Student: What is the target?

Tutor: It is a Roadblock/LAMTOR2 domain-containing protein from Oceanithermus sp.

Student: Here is the target sequence: MSKQEQLQNLLGELKAALPELREIIVASADGLPIAQLGESEIATRLAAMAATAHGLGKRIATTTHLGDLMEIVVRGNQAYFIAYAIGDKGILGLTTPAGSNLGLVRLEAQEYAKRLAELL

And here is the starting design, a 75-residue minibinder: DLDIDVEVLESNNVDPPDLRDFVIDFLLFNGDEVIIRSDDYYLTVRQVDDNTYIVRAFDENDDLLFEARVRVRRR

Folding the sequences together gives this model.
């Protein structure tokens, strides 16, 4: 099974575990799409947004002495955008409806970010 | 160009860091709040009007470590 197929399978499992997720993106630290689940037409934009969110969160965590960034959540009135580090190799970005259970999202997303880090 | 004004409203045995580097690009999702989490602490950034943000930091027990107001204006 190719690496790309393995990545897509993991994203499918994550979607199955959290059916409310709308978009899932795996991006490089530079904001380039590596894998996605959702609309391909916006993948480049989502990858760039994931890298920006992650970079901002790291700068804030470093500036505030919070230690290593684990999660950044941008809460809007319609949707949430959430980013997690995939080790030192990439970023997992998610979109979900406003009102979603962020504790549950964090639990599953962190597990899948660890598994993604092993593939990348 | 941005003019950034920071006013520390409360500090509980901590020195708040320099908050002038807060630019929240992610408010493009029409976001009202940003939460940044690490192992032992979390930070919230909440927009309270067009150019004003309240920044709070909490420890693992949800006790407030500091609170600051950040005002941002374009020159």
């Amino acid at each position: 099974m190719s690496k790309q197929e393995q990545l897509q399978n993991l994203l499918g499992e994550l979607k199955a575990a959290l059916p409310e997720l709308r978009e899932i993106i795996v991006a490089s630290a530079d904001g380039l799409p590596i894998a996605q689940l959702g609309e391909s037409e916006i993948a480049t934009r989502l990858a760039a947004m994931a890298a920006t969110a992650h970079g901002l969160g790291k700068r804030i965590a470093t500036t505030t002495h919070l230690g290593d960034l684990m999660e950044i959540v941008v809460r809007g009135n319609q949707a949430y955008f959430i980013a997690y580090a995939i080790g030192d190799k990439g970023i997992l970005g998610l979109t979900t409806p406003a009102g979603s259970n962020l504790g549950l999202v964090r639990l599953e997303a962190q597990e899948y970010a660890k598994r993604l880090a092993e593939l990348l | 160009d941005l003019d950034i004004d920071v006013e520390v409203l409360e500090s509980n045995n901590v020195d708040p860091p320099d908050l002038r580097d807060f630019v929240i690009d992610f408010l493009l999702f029409n976001g009202d709040e940003v939460i940044i989490r690490s192992d032992d602490y979390y930070l919230t950034v909440r927009q309270v009007d067009d150019n004003t943000y309240i920044v709070r930091a909490f420890d693992e027990n949800d006790d407030l470590l500091f609170e600051a107001r950040v005002r941002v204006r374009r020159r």

Where is the site?

Tutor: It spans a target helix from Met49 to Thr64, the following loop, and a strand from Met70 to Arg75 that pairs with the binder's second strand. All structures and binding effects here are model predictions, not experimental findings.

Student: The start is our working design. How does mutating its Leu19 to Gly, Glu33 to Gln and Arg37 to Met alter the interaction?

Tutor: The predicted interaction is greatly diminished, with no reliable pose. Glu33 and Arg37 form salt bridges with target Arg75 and Glu71, which neutral replacements cannot keep. Leu19 has no steady target contact, but glycine may loosen its helix.

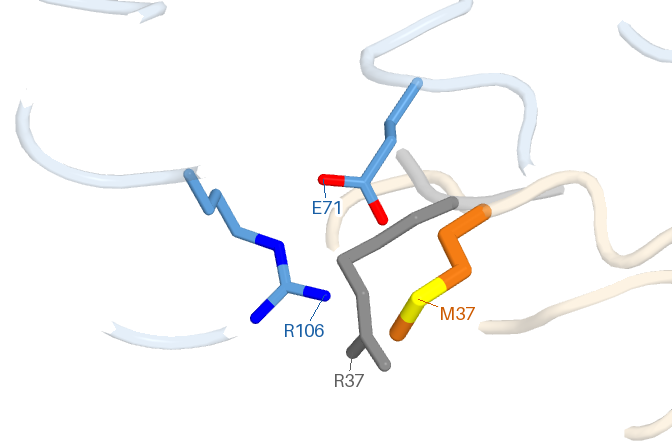
Arg37 to Met is shown near target Glu71 and Arg106, with the old side chain gray, the new one orange and target residues blue. Each close-up shows one of several predicted models, with close polar atoms joined by dashes; the text goes by what most predictions agree on, which may be fewer bonds.

Student: Would Pro17 to Asp, Asn30 to Asp and Ser38 to Ala give me a better binder?

Tutor: No, a worse one is predicted, and its placement is uncertain. Pro17 originally rests on target Thr63 and Thr64, Ser38 hydrogen-bonds to the backbone of target Leu66, and Asn30 makes no lasting contact. Their effects cannot be separated here.

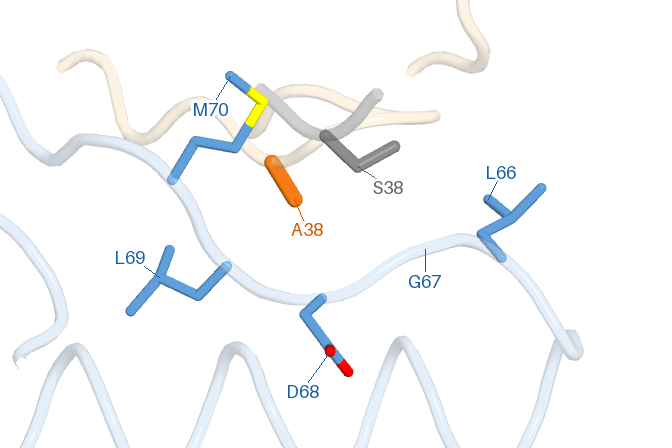
Ser38 to Ala is shown beside the target loop from Leu66 to Met70.

Student: True or false: Pro17 to Ala alone binds about as well as the working design.

Tutor: False; it is predicted to bind worse, without a dependable pose. Proline's ring probably both stiffens the binder loop and fits against target Thr63 and Thr64, which could also help explain the aspartate mutant.

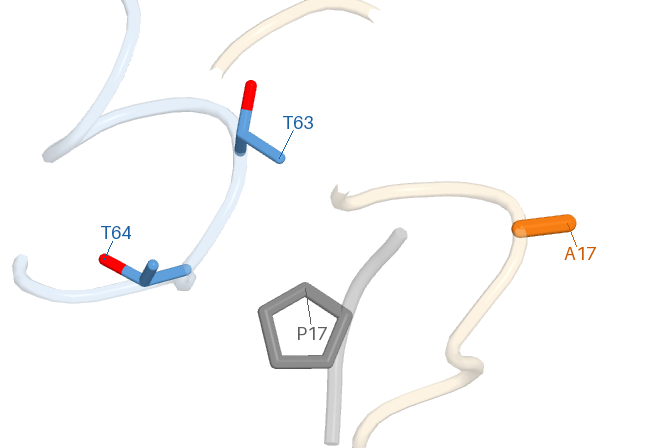
Pro17 to Ala is overlaid on the earlier pose near target Thr63 and Thr64.

Student: What do Pro17 to Trp, Glu33 to Lys, Ile36 to Leu and Arg37 to Tyr do?

Tutor: They sharply weaken the modelled interaction and leave the pose unresolved. The proline and both salt bridges are gone, and lysine would likely repel target Arg75. Leucine also reshapes the side chain lying against target Ile60 and Ile72.

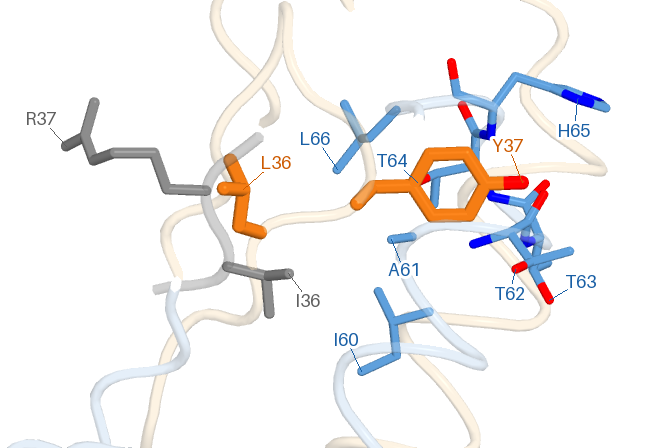
Ile36 to Leu and Arg37 to Tyr are overlaid on the earlier pose beside target Ile60 through Leu66.

Student: Should I order Phe26 to Ala, Ser38 to Arg and Tyr42 to Phe for better binding?

Tutor: No, expect a far worse binder, with no trustworthy placement. Alanine removes the ring that covers target Leu56, and arginine may crowd the loop at target Leu66. Tyr42 only grazes that leucine.

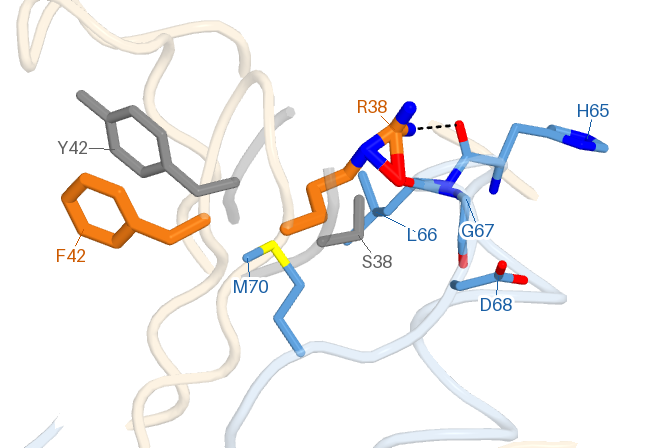
Ser38 to Arg and Tyr42 to Phe are shown near target His65 through Asp68 and Met70.

Student: Suppose I claim that Ser38 to Ala with Tyr41 to Gly binds about equally well.

Tutor: False; it is predicted to bind far better and becomes the working design. Ala38 gives up serine's hydrogen bond but nestles against target Leu66 and Gly67, while position 41 nearly loses touch with Leu66. Binder Asp39 gains a backbone hydrogen bond with target Asp68. Smaller residues may let the loops settle together, though neither mutation can take sole credit.

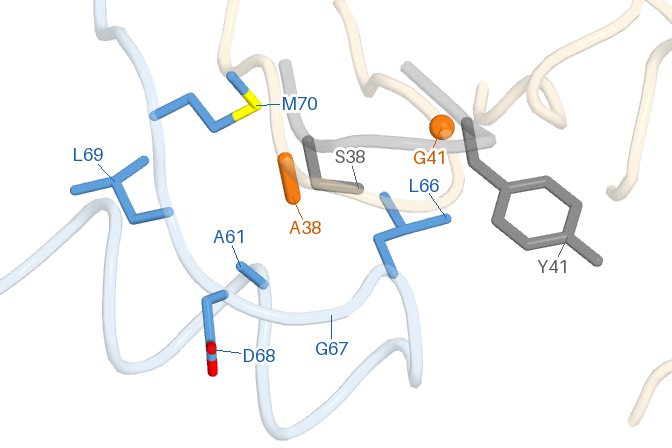
Ser38 to Ala and Tyr41 to Gly are shown near target Ala61 and Leu66 through Met70.

Student: How do Asp39 to Pro and Asp40 to Gly affect the interaction?

Tutor: They leave it about the same in the prediction, so we pass them over. Pro39 trades backbone hydrogen bonds with target Leu66 and Asp68 for packing on Gly67 and Met70, and removes a negative charge near Asp68. Gly40 keeps its backbone bond to target Leu66 but loses the packing. Gains and losses may cancel.

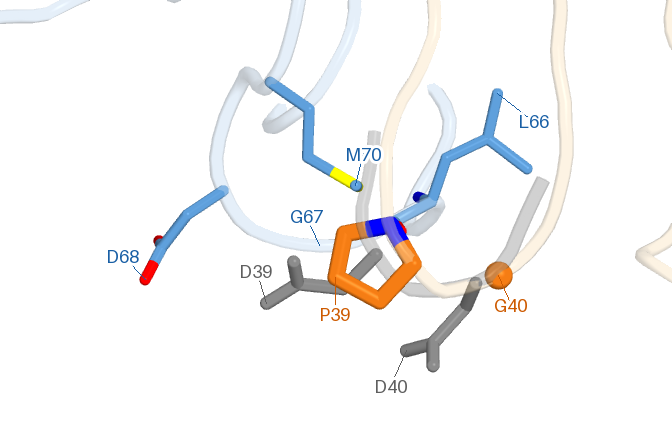
Asp39 to Pro and Asp40 to Gly are shown beside target Leu66, Gly67, Asp68 and Met70.

Student: Would Phe29 to Asp, Ile35 to Tyr, Asp40 to Val and Phe58 to Trp make a better binder?

Tutor: No, a worse one is predicted. Phe29 covers target Thr52, Ala53, Leu56 and Val74, a largely nonpolar patch that aspartate abandons, making it the likeliest cause. Tyr35 adds packing on target Val73, while positions 40 and 58 keep similar contacts.

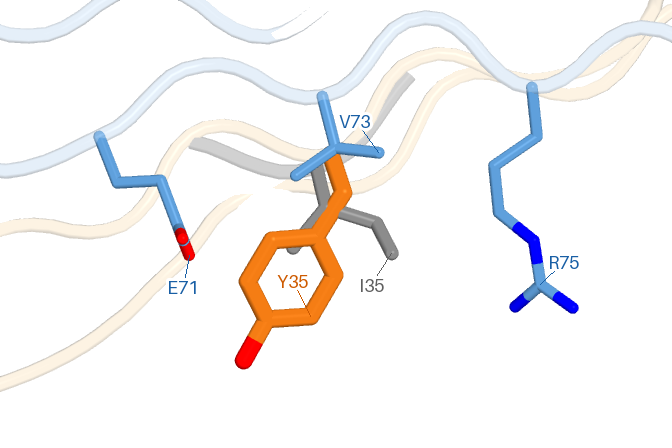
Ile35 to Tyr is shown near target Glu71, Val73 and Arg75.

Student: True or false: Asp21 to Val, Asp25 to Asn and Phe26 to Ala leave binding about equal.

Tutor: True, as modelled, so the working design stays. Asn25 loses the salt bridge to target Arg59, and Ala26 no longer reaches target Leu56 and Ile60. Val21 now lies against those same two residues, perhaps compensating.

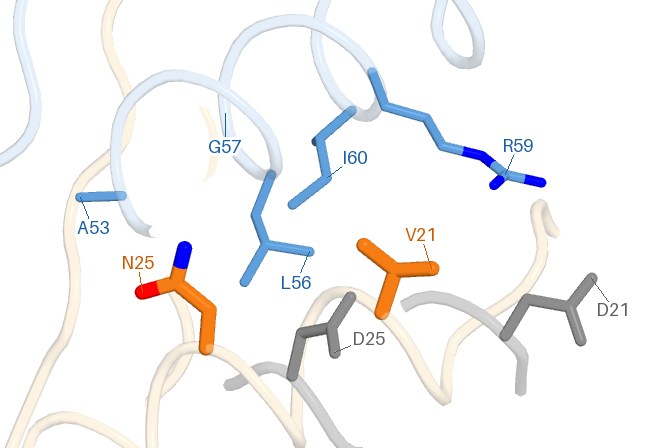
Asp21 to Val and Asp25 to Asn are shown near target Leu56, Arg59 and Ile60.

Student: How does Phe26 to Val, together with Asp39 to Pro and Asp40 to Gly, alter the interaction?

Tutor: The predicted interaction is enhanced, and we keep all three. Val26 retains target Leu56 but releases Ile60, while binder Asp21 gains a salt bridge with target Arg59. The loop pair makes the same contacts as when it was neutral alone, which points to valine, at least alongside that pair. Its smaller size may let the helices seat better.

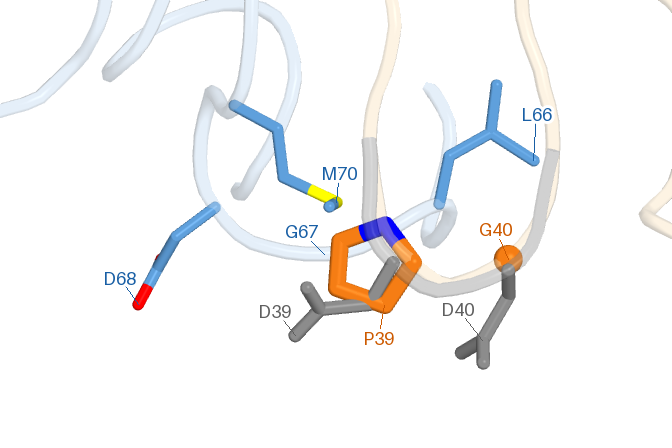
Asp39 to Pro and Asp40 to Gly are shown with target Leu66 through Asp68 and Met70.

Student: Would ordering Phe29 to Trp, Gly31 to Phe, Glu33 to Ser and Ala38 to Asn improve on that?

Tutor: No, the prediction is far worse. Trp29 loses phenylalanine's contacts with target Ile72 and Phe81, and binder Asp21 loses its salt bridge. Phe31 and Ser33 change few contacts, and Asn38 even adds hydrogen bonds to the backbone of target Gly67 and Asp68. The contacts hardly explain so large a drop.

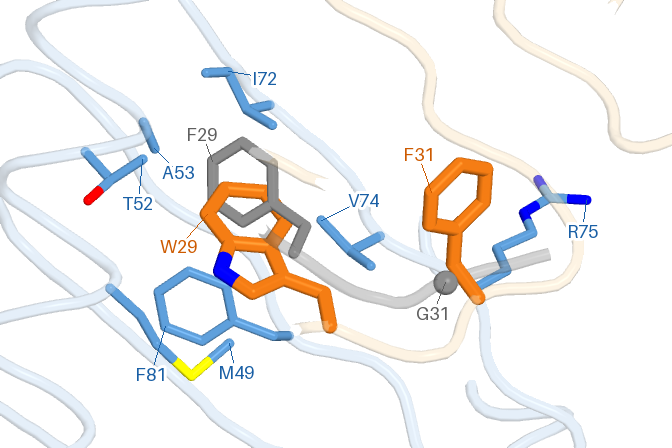
Phe29 to Trp and Gly31 to Phe are shown near target Met49, Ile72, Val74, Arg75 and Phe81.

Student: My claim is that Leu43 to Pro binds about as well as the working design.

Tutor: False; it is predicted to bind far worse, with no clear pose. Leu43 only brushes target Thr64, so the damage is probably structural. Proline lacks a backbone NH and could disrupt the binder's third strand.

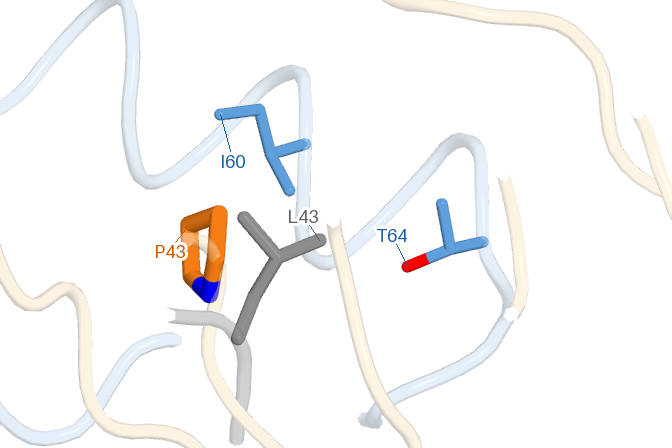
Leu43 to Pro is shown near target Ile60 and Thr64.

Student: What happens with Phe22 to Trp, Leu28 to Ala, Asp32 to Leu and Ile36 to Val?

Tutor: The modelled interaction is enhanced, and all four enter the working design. Trp22 lets go of target Leu56 and Arg59, keeps Ile60 and hydrogen-bonds to Thr63, which phenylalanine cannot do. Leu32 adds packing on target Gly76 and Asn77, Val36 exchanges target Leu56 for Gly57, and Ala28 leaves target Thr52. Which matters most is unresolved.

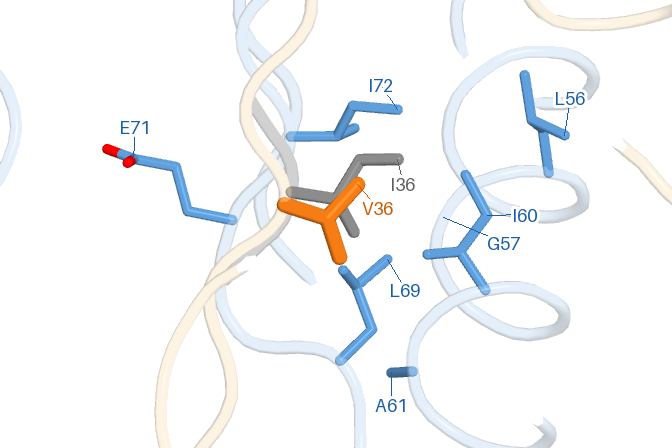
Ile36 to Val is shown among target Leu56, Gly57, Ile60 and Ile72.

Student: Would Asp21 to Arg, Asp25 to Lys, Val34 to Leu and Ile35 to Leu give a better binder?

Tutor: No, a worse one is expected. Both aspartates engage target Arg59, whereas Arg21 scarcely reaches it and Lys25 replaces a salt bridge with likely repulsion. Leu35 keeps its strand pairing, but Leu34 loses target Ile72, and binder Leu32 loses its backbone bond to target Arg75.

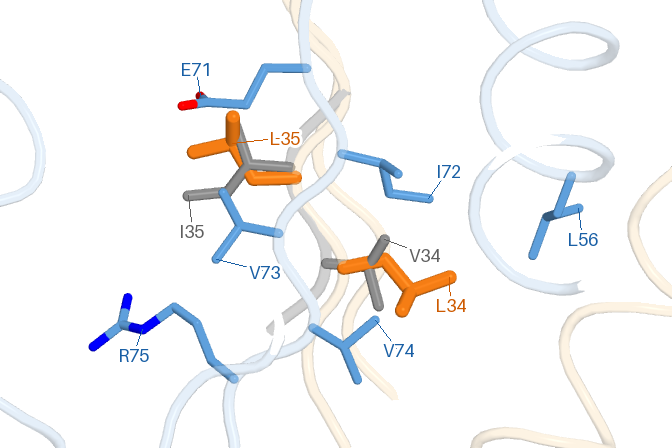
Val34 to Leu and Ile35 to Leu are shown near target Leu56 and Glu71 through Arg75.

Student: True or false: Phe29 to Ala leaves binding about equal.

Tutor: False; predicted binding is worse. Alanine keeps target Val74 but cannot reach Thr52, Ala53 or Leu56, and binder Val34 also slips off target Val74. This lone mutation suggests that the ring is needed to fill the patch.

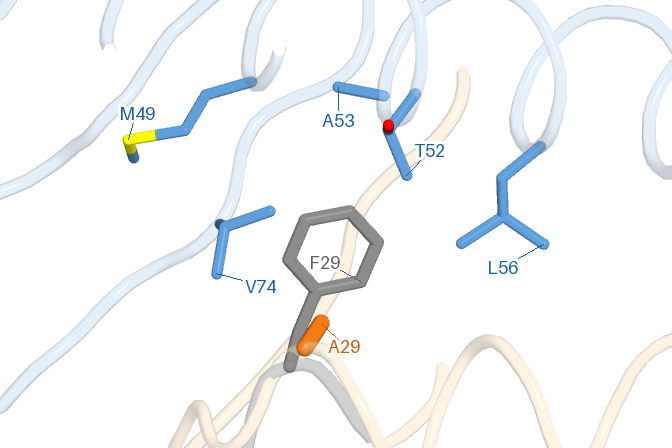
Phe29 to Ala is shown near target Met49, Thr52, Ala53, Leu56 and Val74.

Student: How do Ala38 to Lys and Pro39 to Ala change the interaction?

Tutor: It is greatly diminished in the prediction. Lys38 gains a hydrogen bond to the backbone of target Gly57, and Ala39 gains backbone bonds with target Gly67 and Asp68 while losing Met70. Binder Pro17, however, leaves target Thr63 and Thr64. Accommodating the long lysine may shift the binder.

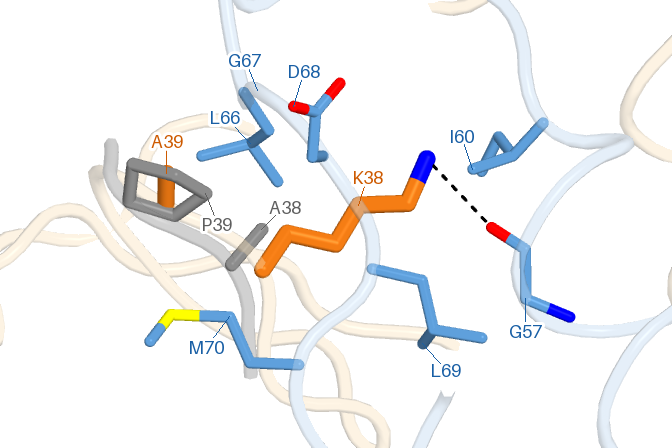
Ala38 to Lys and Pro39 to Ala are shown near target Gly57, Ile60 and Leu66 through Met70.

Student: Would ordering Gly31 to Pro get me a better binder?

Tutor: Yes, a better one is predicted, and we keep it. Both residues only skim target Val74 and Arg75, so contacts do not explain the gain. Proline may stiffen the loop leading into the binder's pairing strand.

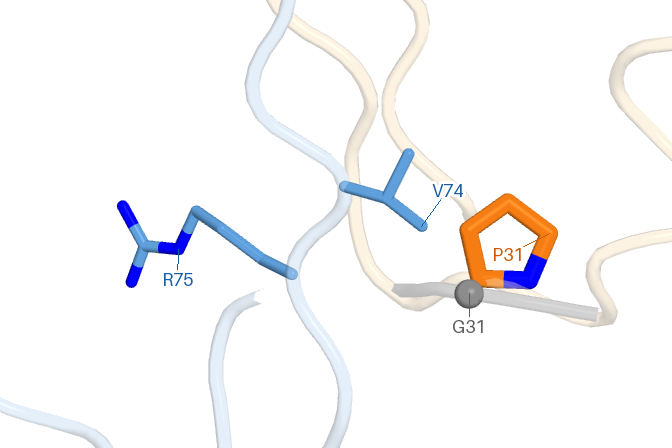
Gly31 to Pro is shown beside target Val74 and Arg75.

Student: True or false: Glu33 to Ala, Ile35 to Asn, Leu43 to Tyr and Phe58 to Leu leave binding about equal.

Tutor: False; modelled binding is far worse, and the pose is uncertain. Alanine cannot keep the salt bridge to target Arg75, and asparagine may weaken the strand paired with target Val73. Tyrosine may crowd target Ile60 and Thr64, where Leu43 sits, while Phe58 has little target contact to lose.

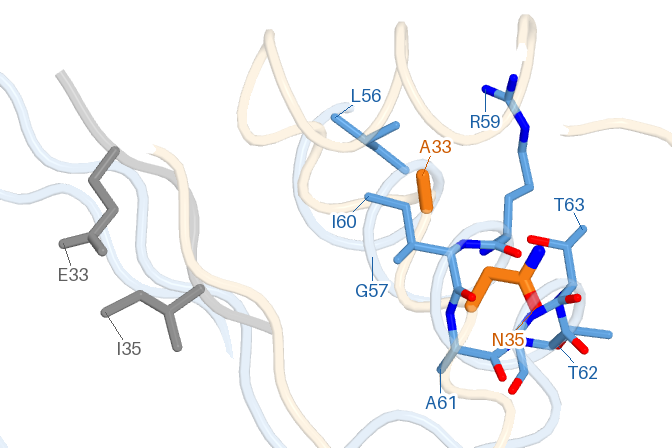
Glu33 to Ala and Ile35 to Asn are overlaid on the earlier pose with target Leu56, Gly57 and Arg59 through Thr64.

Student: Which design is best overall?

Tutor: The working design with Pro31, which has a confidently modelled interface and is predicted to bind far better than the start. It also carries Trp22, Val26, Ala28, Leu32, Val36, Ala38, Pro39, Gly40 and Gly41.

Its sequence is: DLDIDVEVLESNNVDPPDLRDWVIDVLAFNPLEVIVRAPGGYLTVRQVDDNTYIVRAFDENDDLLFEARVRVRRR

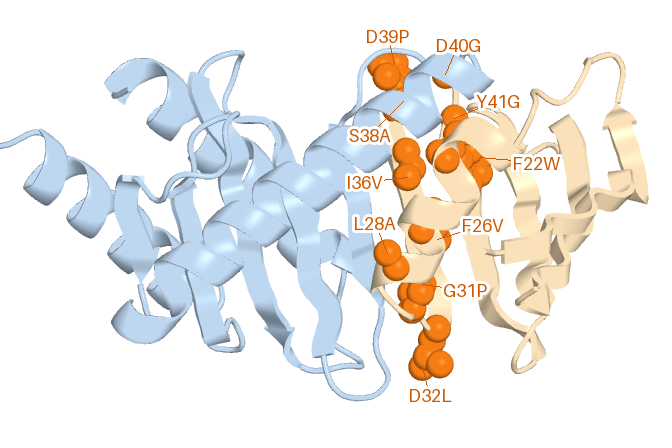
The whole final complex is shown with the target pale blue, the binder pale orange and side chains that differ from the start as orange spheres.

Student: What does this target want from a binder?

Tutor: The predictions favor a strand at binder positions 32 to 37 paired with target Met70 through Arg75. Its nonpolar Leu32, Val34 and Val36 supply packing, while Glu33 and Arg37 meet opposite charges on target Arg75 and Glu71.

Against the target helix, they favor phenylalanine at 29 and proline at 17, both supported by single mutations, and a modest nonpolar residue at 26. Trp22 and the aspartates at 21 and 25 suit target Thr63 and Arg59, though they are tested only in combinations. Proline is preferred at 31, and small residues at 38 and 41 beside the target's Leu66 loop.

They argue against proline at 43 and against losing the ring at 29. Less certainly, they disfavor larger residues at 38, positive charges facing target Arg59 or Arg75, and removing the strand's salt bridges.